# Mutating a nanobody against a bacterial PilZ domain protein

The surface this nanobody covers on its target, a bacterial PilZ domain-containing protein, spans an N-terminal loop, a short strand, a second loop and one face of a helix. It mixes hydrophobic side chains with arginines and exposed backbone groups.

Target sequence: MSNDNRRFTRIRFGVQAELTVNGEVYHVDQIINLSIGGCLLSLNEEFKTGSQCQVKIMMDPTNSELNIVIEGEIVRCEQRTVAVKFTAIDPDSLFHLRRVVLYNAPDTKLVEDEIQRHPGLV

Starting nanobody: DVQLQESGGGLVQAGGSLRLSCAASGSTSIILIMGWWRQAPGKEREFVARIFMGVNIALADSVKGRFTISIDSAENTLALQMNRLKPEDTAVYYCFALSPGDYWGQGTQVTVSS

This is the structural model for those sequences.
């Protein structure tokens, strides 16, 4: 047996995302929708509208420098869904977020119009 | 790093079906988006179908109702079932993964004859 067979490579599909509100960290079941301006999260919690929060998408569980970290405000909680409006994002996280949004959209014209003020996107 | 290997392309008559497969291997990185893009001669690469975070599916309007995308997590494979193929579906089909870099397969040719 080769070392490759004993150290089989794993590819993980799915979400590793967290929502932090008032210092408490919540595991997000799904990101239902993601845009440059906000997201819809599937999680079974209630939060006060207007609460400041942080959304973290973990792109590599072994390297925290590859996280997308976004500051936001909770604008709606209902039916196991939390809506977050993004309020601040650092440049490295924004670079990754733009790429995720670009490849997530079936209509590239809408994505291009949304981000045309940021030339050089992938 | 993620390595992608496509298979299942070929020549088929209009109205026929093909199933493309993409085997994924590599590091333990999470794949956020996995999907299929295609490029016809003289045209730019265009979106066909993708799965976001393993569950959220989108298809291009031109293939809705004809193409189905799926993941087999146990086999680390992405599949594209293409039914009722048309000559305009003729293209090189590329498997794509975002994790966190952009990873493309080498492509598999699909040719649909009249």
């Amino acid at each position: 047996m080769s070392n490759d067979n004993r150290r089989f490579t794993r590819i993980r599909f799915g979400v590793q995302a967290e929502l932090t509100v008032n210092g408490e960290v919540y595991h997000v079941d799904q990101i239902i929708n993601l845009s440059i301006g906000g997201c819809l999260l599937s999680l079974n919690e209630e939060f006060k509208t207007g609460s400041q929060c942080q959304v973290k998408i973990m792109m590599d569980p072994t390297n925290s420098e590859l996280n997308i970290v976004i500051e936001g405000e909770i604008v709606r909680c209902e039916q196991r869904t939390v809506a977050v409006k993004f309020t601040a994002i650092d440049p490295d996280s924004l670079f990754h977020l733009r790429r995720v949004v670009l490849y997530n959209a079936p209509d590239t014209k809408l994505v291009e119009d949304e981000i045309q003020r940021h030339p050089g996107l992938v | 790093d993620v390595q992608l290997q496509e298979s299942g392309g070929g020549l088929v008559q209009a109205g026929g079906s093909l199933r493309l497969s993409c085997a994924a291997s590599g590091s333990t990185s999470i794949i956020l988006i996995m999907g299929w893009w295609r490029q016809a001669p003289g045209k730019e690469r265009e979106f066909v179908a993708r799965i976001f975070m393993g569950v959220n599916i989108a298809l291009a309007d031109s293939v809705k109702g004809r193409f189905t995308i799926s993941i087999d997590s146990a086999e680390n494979t992405l599949a594209l079932q293409m039914n009722r193929l048309k000559p305009e579906d003729t293209a090189v089909y590329y498997c794509f993964a975002l994790s966190p870099g952009d990873y493309w397969g080498q492509g598999t040719q699909v040719t649909v004859s009249s």

All structures and effects described here come from a structure prediction model, so real binding may differ. Residues are numbered sequentially along each chain, not by an antibody scheme, and mutations always refer to the binder. Each variant is built on, and compared with, the best design so far.

1. I30L changes a CDR1 residue that touches target Met59 and Pro61, and F52S replaces a CDR2 ring lying against target Ile31, Val100 and Asn104. Predicted binding is much weaker. The model finds no reliable pose; losing the ring is a plausible cause, but the two mutations cannot be separated.

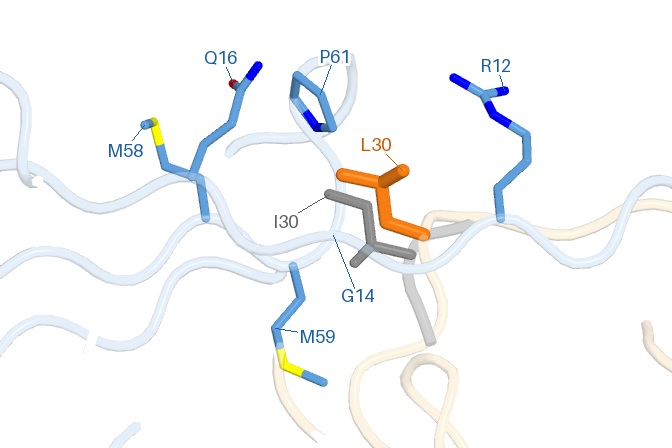
I30L near target Met59 and Pro61, with the old side chain gray, the new one orange and target residues blue. Here and below, any dashes link polar atoms that lie close in one sampled model; the description keeps to bonds found in a majority of the models.

2. F52Y adds a hydroxyl to that same ring, while L98A shortens a CDR3 leucine resting on target Arg99 and Val100. The pair is predicted to weaken binding greatly. The pose is uncertain, though a buried hydroxyl or lost packing on the helix could each be costly.

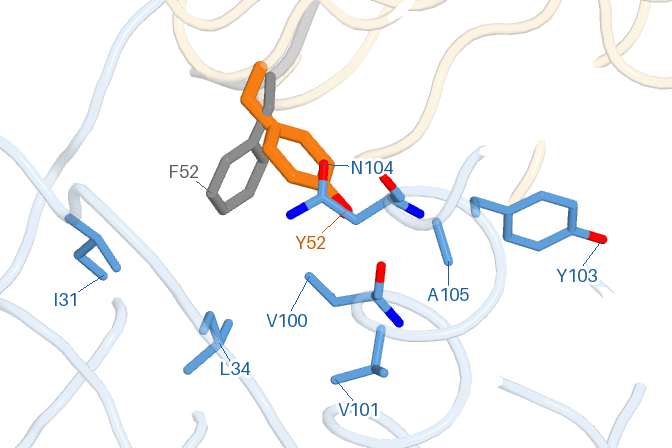
F52Y laid onto the earlier design's pose, among target Ile31, Val100 and Asn104.

3. F52V alone puts a small, branched side chain in place of the ring contacting target Ile31, Val100 and Asn104. The predicted effect is strongly negative. No dependable contacts emerge, but hydrophobicity alone seems insufficient: valine is probably too short to bridge strand and helix.

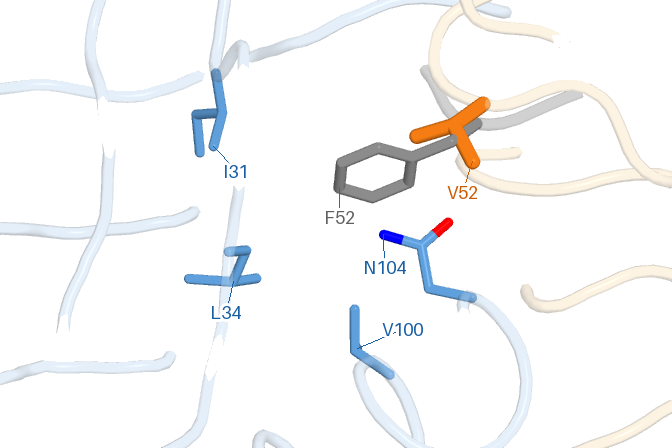
F52V laid onto the earlier design's pose, with target Ile31, Leu34, Val100 and Asn104.

4. R50G removes an arginine hydrogen-bonded to target Asn104, and L98F enlarges the leucine on target Arg99 and Val100. D102E lengthens an aspartate that forms a salt bridge with target Arg99 and a hydrogen bond with target Tyr103. This variant is expected to be a much weaker binder. Its placement is unresolved, perhaps because two polar anchors on the helix change at once.

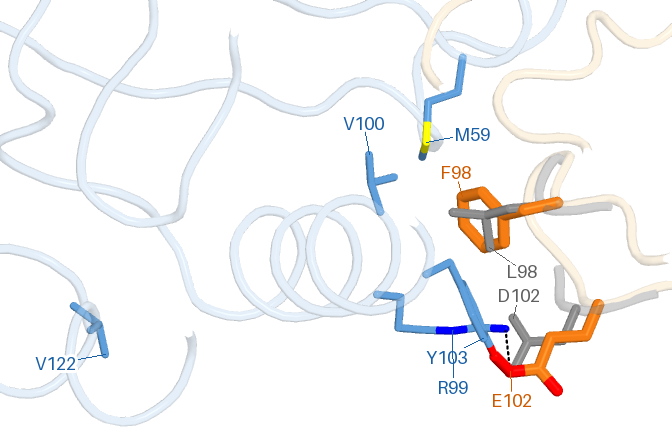
L98F and D102E beside target Arg99, Val100 and Tyr103.

5. I30G strips the side chain touching target Met59 and Pro61, N56I replaces an asparagine bonded to the backbone of target Ile32, and D102S removes the charge paired with target Arg99. By the model, the variant is far less likely to bind. No clear pose results, and any of the three losses could contribute.

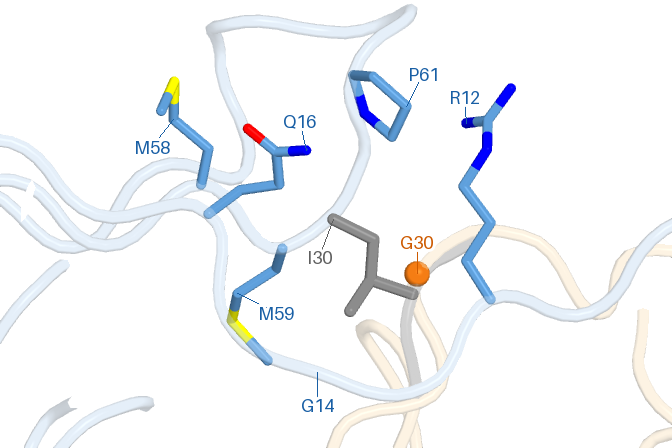
I30G laid onto the earlier design's pose, near target Met59 and Pro61.

6. M53I exchanges a flexible CDR2 methionine, in contact with target Val15 and Ile31, for isoleucine. Predicted binding is weaker. The new contacts are uncertain, but branching close to the backbone may fit this loop poorly.

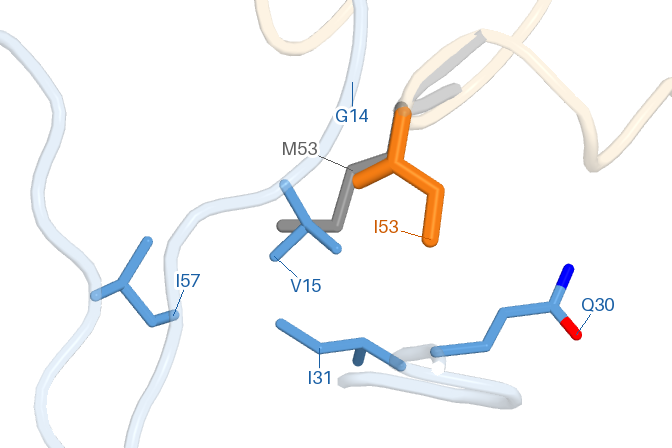
M53I next to target Val15 and Ile31.

7. F52Q substitutes a polar amide for the ring against target Ile31, Val100 and Asn104. The mutation is predicted to weaken binding sharply. The complex cannot be modelled reliably; taken with valine, the result suggests that this site prefers a broad, nonpolar side chain.

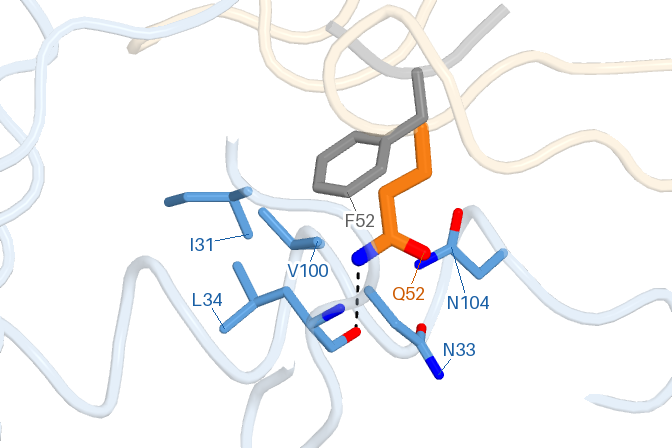
F52Q among target Ile31, Leu34, Val100 and Asn104.

8. I30Y, still on the starting design, replaces the isoleucine that touches target Met59 and Pro61 and shares a backbone hydrogen bond with Met59. Predicted binding is much stronger, and I30Y is carried forward. The tyrosine gives up Met59 but lies against target Arg12, Val15, Asp60 and Pro61, while binder Met53 gains target Gln16. The larger ring probably helps by spanning two target loops.

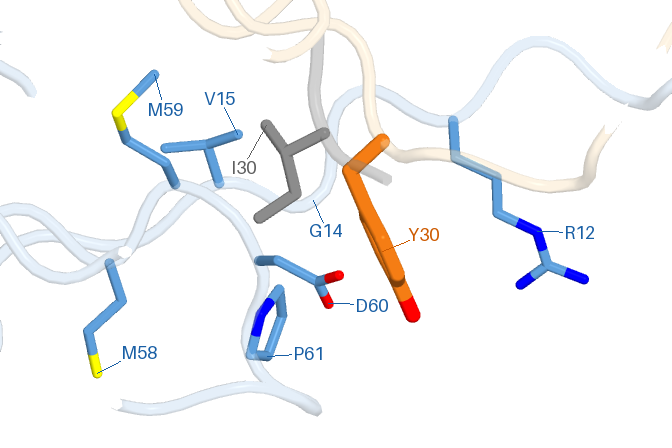
I30Y with target Arg12, Val15, Asp60 and Pro61.

9. N56S shortens the asparagine, which now hydrogen-bonds to the backbone of target Ile31 and Ile32. The predicted effect is strongly negative. Serine only grazes Ile32, and binder Met53 loses target Gln16. Although serine is also polar, it apparently lacks the reach to bond with this strand.

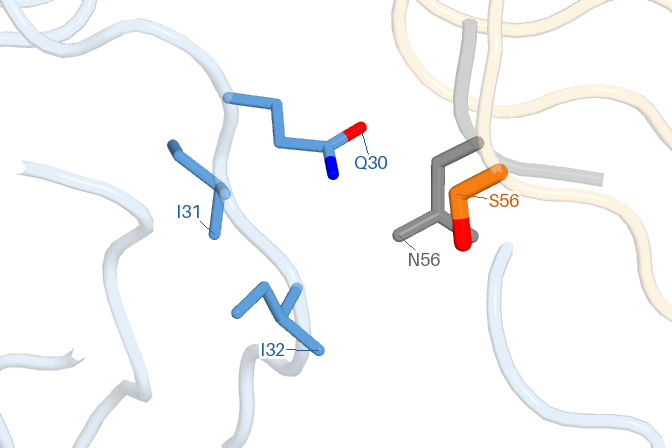
N56S beside target Gln30, Ile31 and Ile32.

10. M53V shortens the methionine on target Val15, Gln16 and Ile31, and F96V removes a CDR3 ring that meets target Tyr103. A much weaker binder is expected. With no trustworthy pose, branching at binder position 53 and lost aromatic packing both remain possible causes.

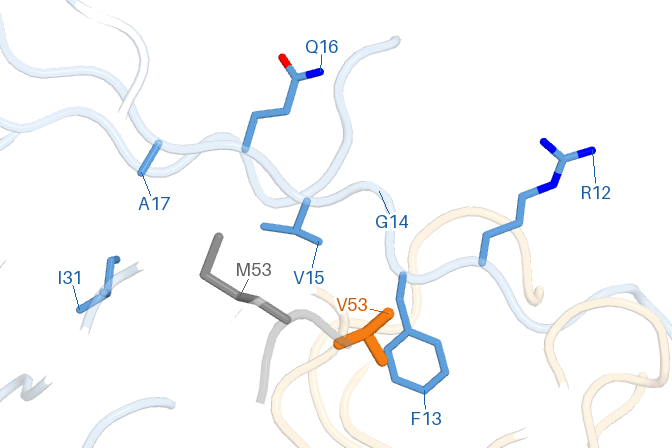
M53V laid onto the earlier design's pose, near target Val15, Gln16 and Ile31.

11. I33L reshapes a CDR1 side chain on target Val100 and Tyr103, while G101I adds bulk to a CDR3 glycine that brushes target Arg99. Predicted binding is far weaker. Leucine contacts target Tyr103 and Asn104 but not Val100, and the new isoleucine finds no consistent partner. The cost may lie in shifted packing or in lost loop flexibility.

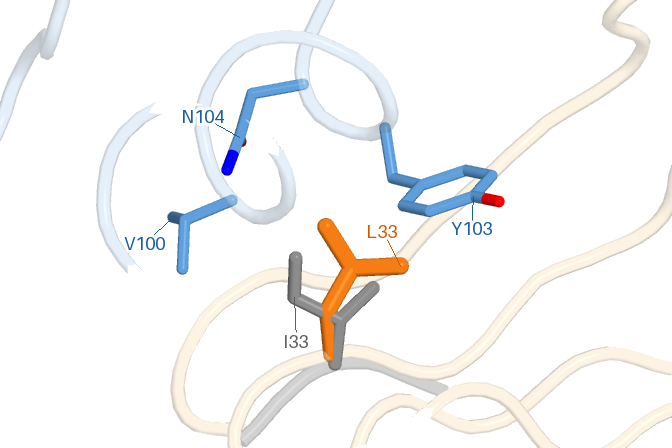
I33L against target Val100, Tyr103 and Asn104.

12. L32W enlarges a CDR1 leucine nestled among target Val15, Met59 and Val100. I33Q makes its neighbor on target Val100 and Tyr103 polar, and G101A adds a methyl group near target Arg99. The model rates this variant much less likely to bind. It has no settled pose; crowding or added polarity in a hydrophobic patch could be responsible.

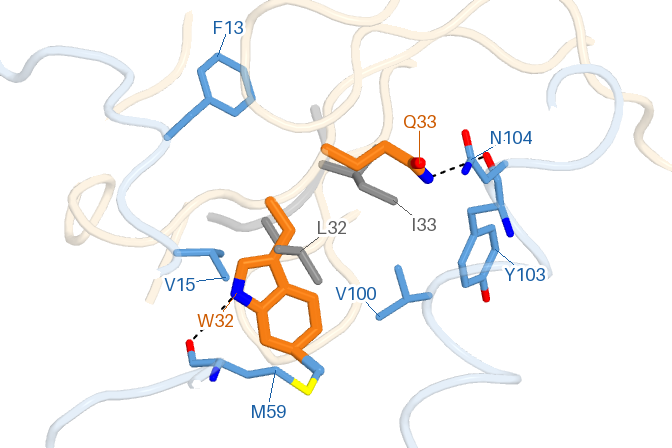
L32W and I33Q with target Val15, Met59, Val100 and Tyr103.

13. L32Q makes the residue among target Val15, Met59 and Val100 polar, and L98F enlarges the leucine on target Arg99 and Val100. Together they are predicted to weaken binding greatly. Glutamine keeps only Met59, bonding to its backbone, while phenylalanine adds target Tyr103. New contacts form along the target's N-terminal loop, but binder Tyr30 and Met53 lose partners. The gains may not repay the lost hydrophobic packing.

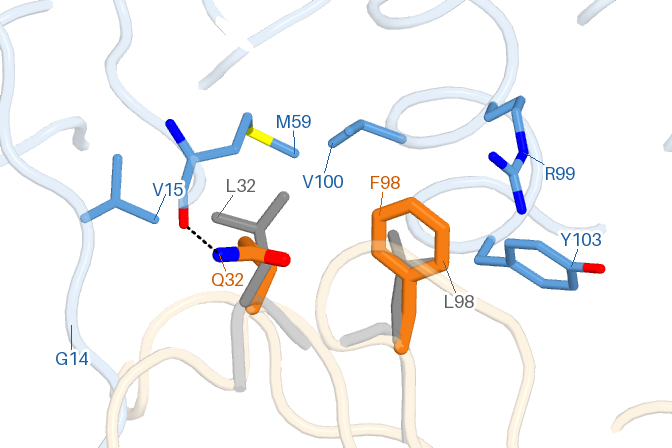
L32Q and L98F near target Val15, Met59, Arg99 and Tyr103.

14. F52L replaces the ring on target Ile31, Val100 and Asn104, G101F adds a ring near target Arg99, and D102W replaces the aspartate bonded to target Arg99 and Tyr103. The predicted effect is large and negative. The binder cannot be placed reliably; tryptophan cannot keep the salt bridge, though all three mutations may matter.

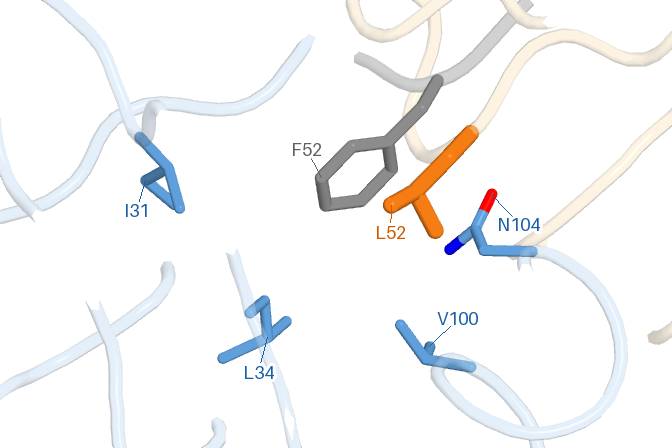
F52L among target Ile31, Leu34, Val100 and Asn104.

15. T28I alters a CDR1 residue with no regular partner, and G54F enlarges a CDR2 glycine skimming target Phe13. I31L changes a residue that touches target Ile11 and Phe13 and pairs with the backbone of target Arg12. This is expected to be a far weaker binder. The new ring reaches target Phe13, but binder Met34 loses it, and binder Ile28 and Leu31 make no lasting contact. The ring may displace CDR1 from Phe13.

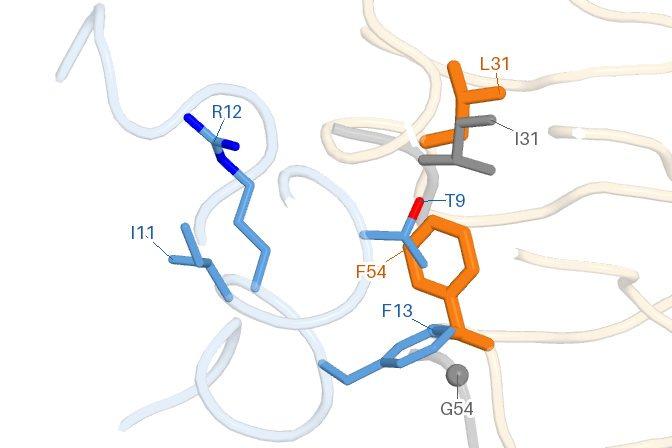
I31L and G54F beside target Ile11, Arg12 and Phe13.

16. S27R lengthens a CDR1 serine that grazes target Thr9. F52M replaces the ring on target Ile31, Val100 and Asn104, and M53Y replaces the methionine on target Val15, Gln16 and Ile31. Predicted binding is much weaker. The contacts are unresolved, but the result agrees with a preference for phenylalanine at binder position 52.

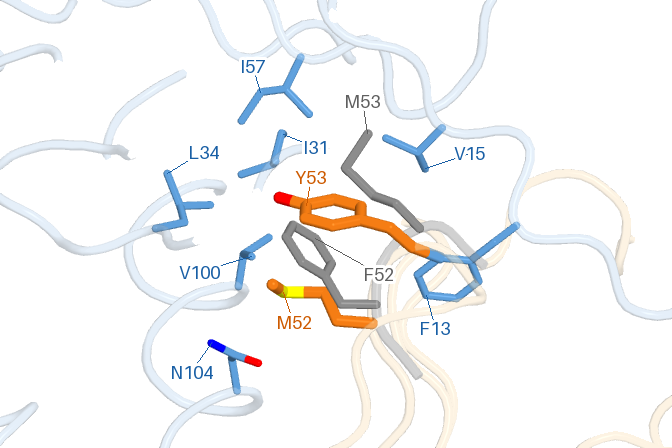
M53Y and F52M near target Val15, Ile31, Val100 and Asn104.

17. L32V trims the leucine among target Val15, Met59 and Val100, and G101D makes the glycine brushing target Arg99 acidic. The predicted effect is positive, and both join I30Y in the best design so far. Valine keeps Val15 and Met59, and binder Ile51 gains target Phe13. The aspartate only skims Arg99, without a salt bridge. Easier seating or longer-range charge attraction might help, but the contacts do not settle which.

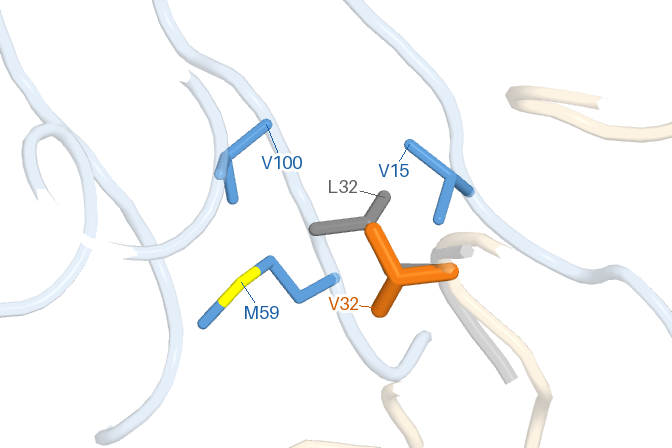
L32V with target Val15, Met59 and Val100.

18. S27D and G54A change residues lightly touching target Phe8 and Phe13, respectively, and N56H replaces the asparagine bonded to the backbone of target Ile31 and Ile32. By the model, binding becomes far less likely. The aspartate grazes target Thr9, alanine meets Phe13, and histidine keeps the bond to Ile31 but merely rests against Ile32. Binder Thr28 gains a backbone bond to target Arg12, yet binder Tyr30 and Phe52 lose packing, suggesting that the interface shifts unfavorably.

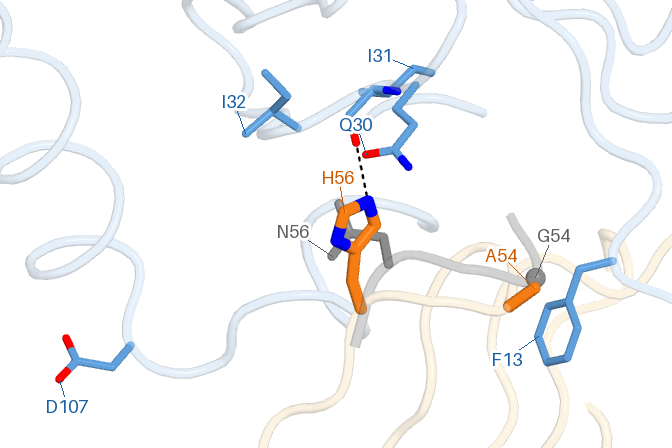
N56H and G54A near target Phe13, Ile31 and Ile32.

19. T28S trims a threonine loosely touching target Arg10 and Arg12. I31Y enlarges the residue that touches target Phe13 and pairs with the Arg12 backbone, and M53G removes the side chain on target Val15, Gln16 and Ile31. The combination is predicted to strengthen binding, and all three are kept. Serine hydrogen-bonds to Arg12, tyrosine retains the old contacts and adds target Ile11, and glycine makes little contact. Binder framework residues Ala23 and Ser25 now meet target Phe8, and binder Ala24 pairs with the backbone of target Thr9. A longer grip on this loop probably outweighs the lost methionine, though no single mutation can be credited.

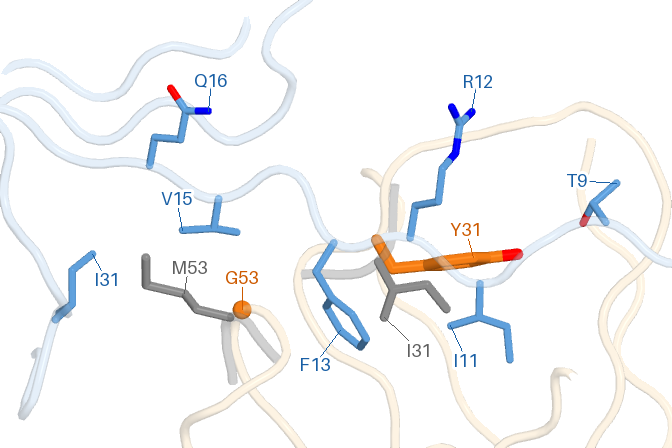
I31Y and M53G with target Ile11, Arg12, Phe13 and Val15.

The best design overall carries T28S, I30Y, I31Y, L32V, M53G and G101D, and its predicted binding is much stronger than that of the starting nanobody.

Final nanobody: DVQLQESGGGLVQAGGSLRLSCAASGSSSYYVIMGWWRQAPGKEREFVARIFGGVNIALADSVKGRFTISIDSAENTLALQMNRLKPEDTAVYYCFALSPDDYWGQGTQVTVSS

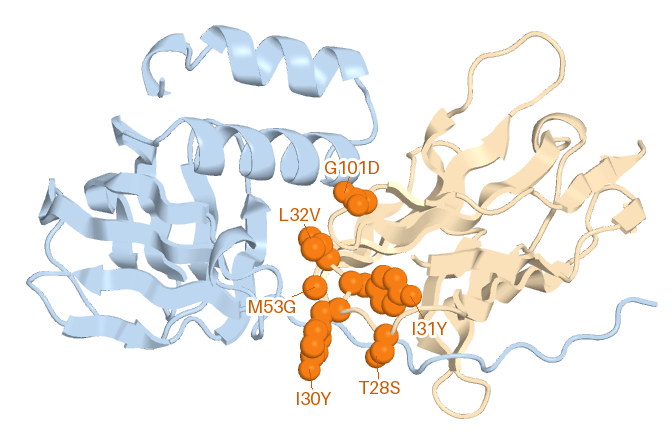
The final complex, with the target pale blue, the binder pale orange and side chains that differ from the start as orange spheres.

The predictions favor a binder that holds the target's loops, strand and helix together. On the loops, the clearest gain is tyrosine at binder position 30, reaching from target Arg12 to Pro61. Binder Ser28, Tyr31 and a compact hydrophobic residue at 32 also suit this region, though they were tested only in combinations. At the strand, single mutations support keeping binder Phe52, whose nonpolar ring links target Ile31 to Val100, and binder Asn56, whose amide reaches the backbone.

On the helix, the favored design keeps binder Ile33, Phe96 and Leu98 for packing around target Val100 and Tyr103, binder Arg50 for hydrogen bonds to target Asn104, and binder Asp102 for the salt bridge to target Arg99. This evidence also comes from combined mutations. The predictions argue against shrinking binder Phe52 or making it polar, shortening Asn56, and placing a beta-branched residue at 53. More tentatively, they disfavor bulky or polar residues at 32 and added bulk at 54.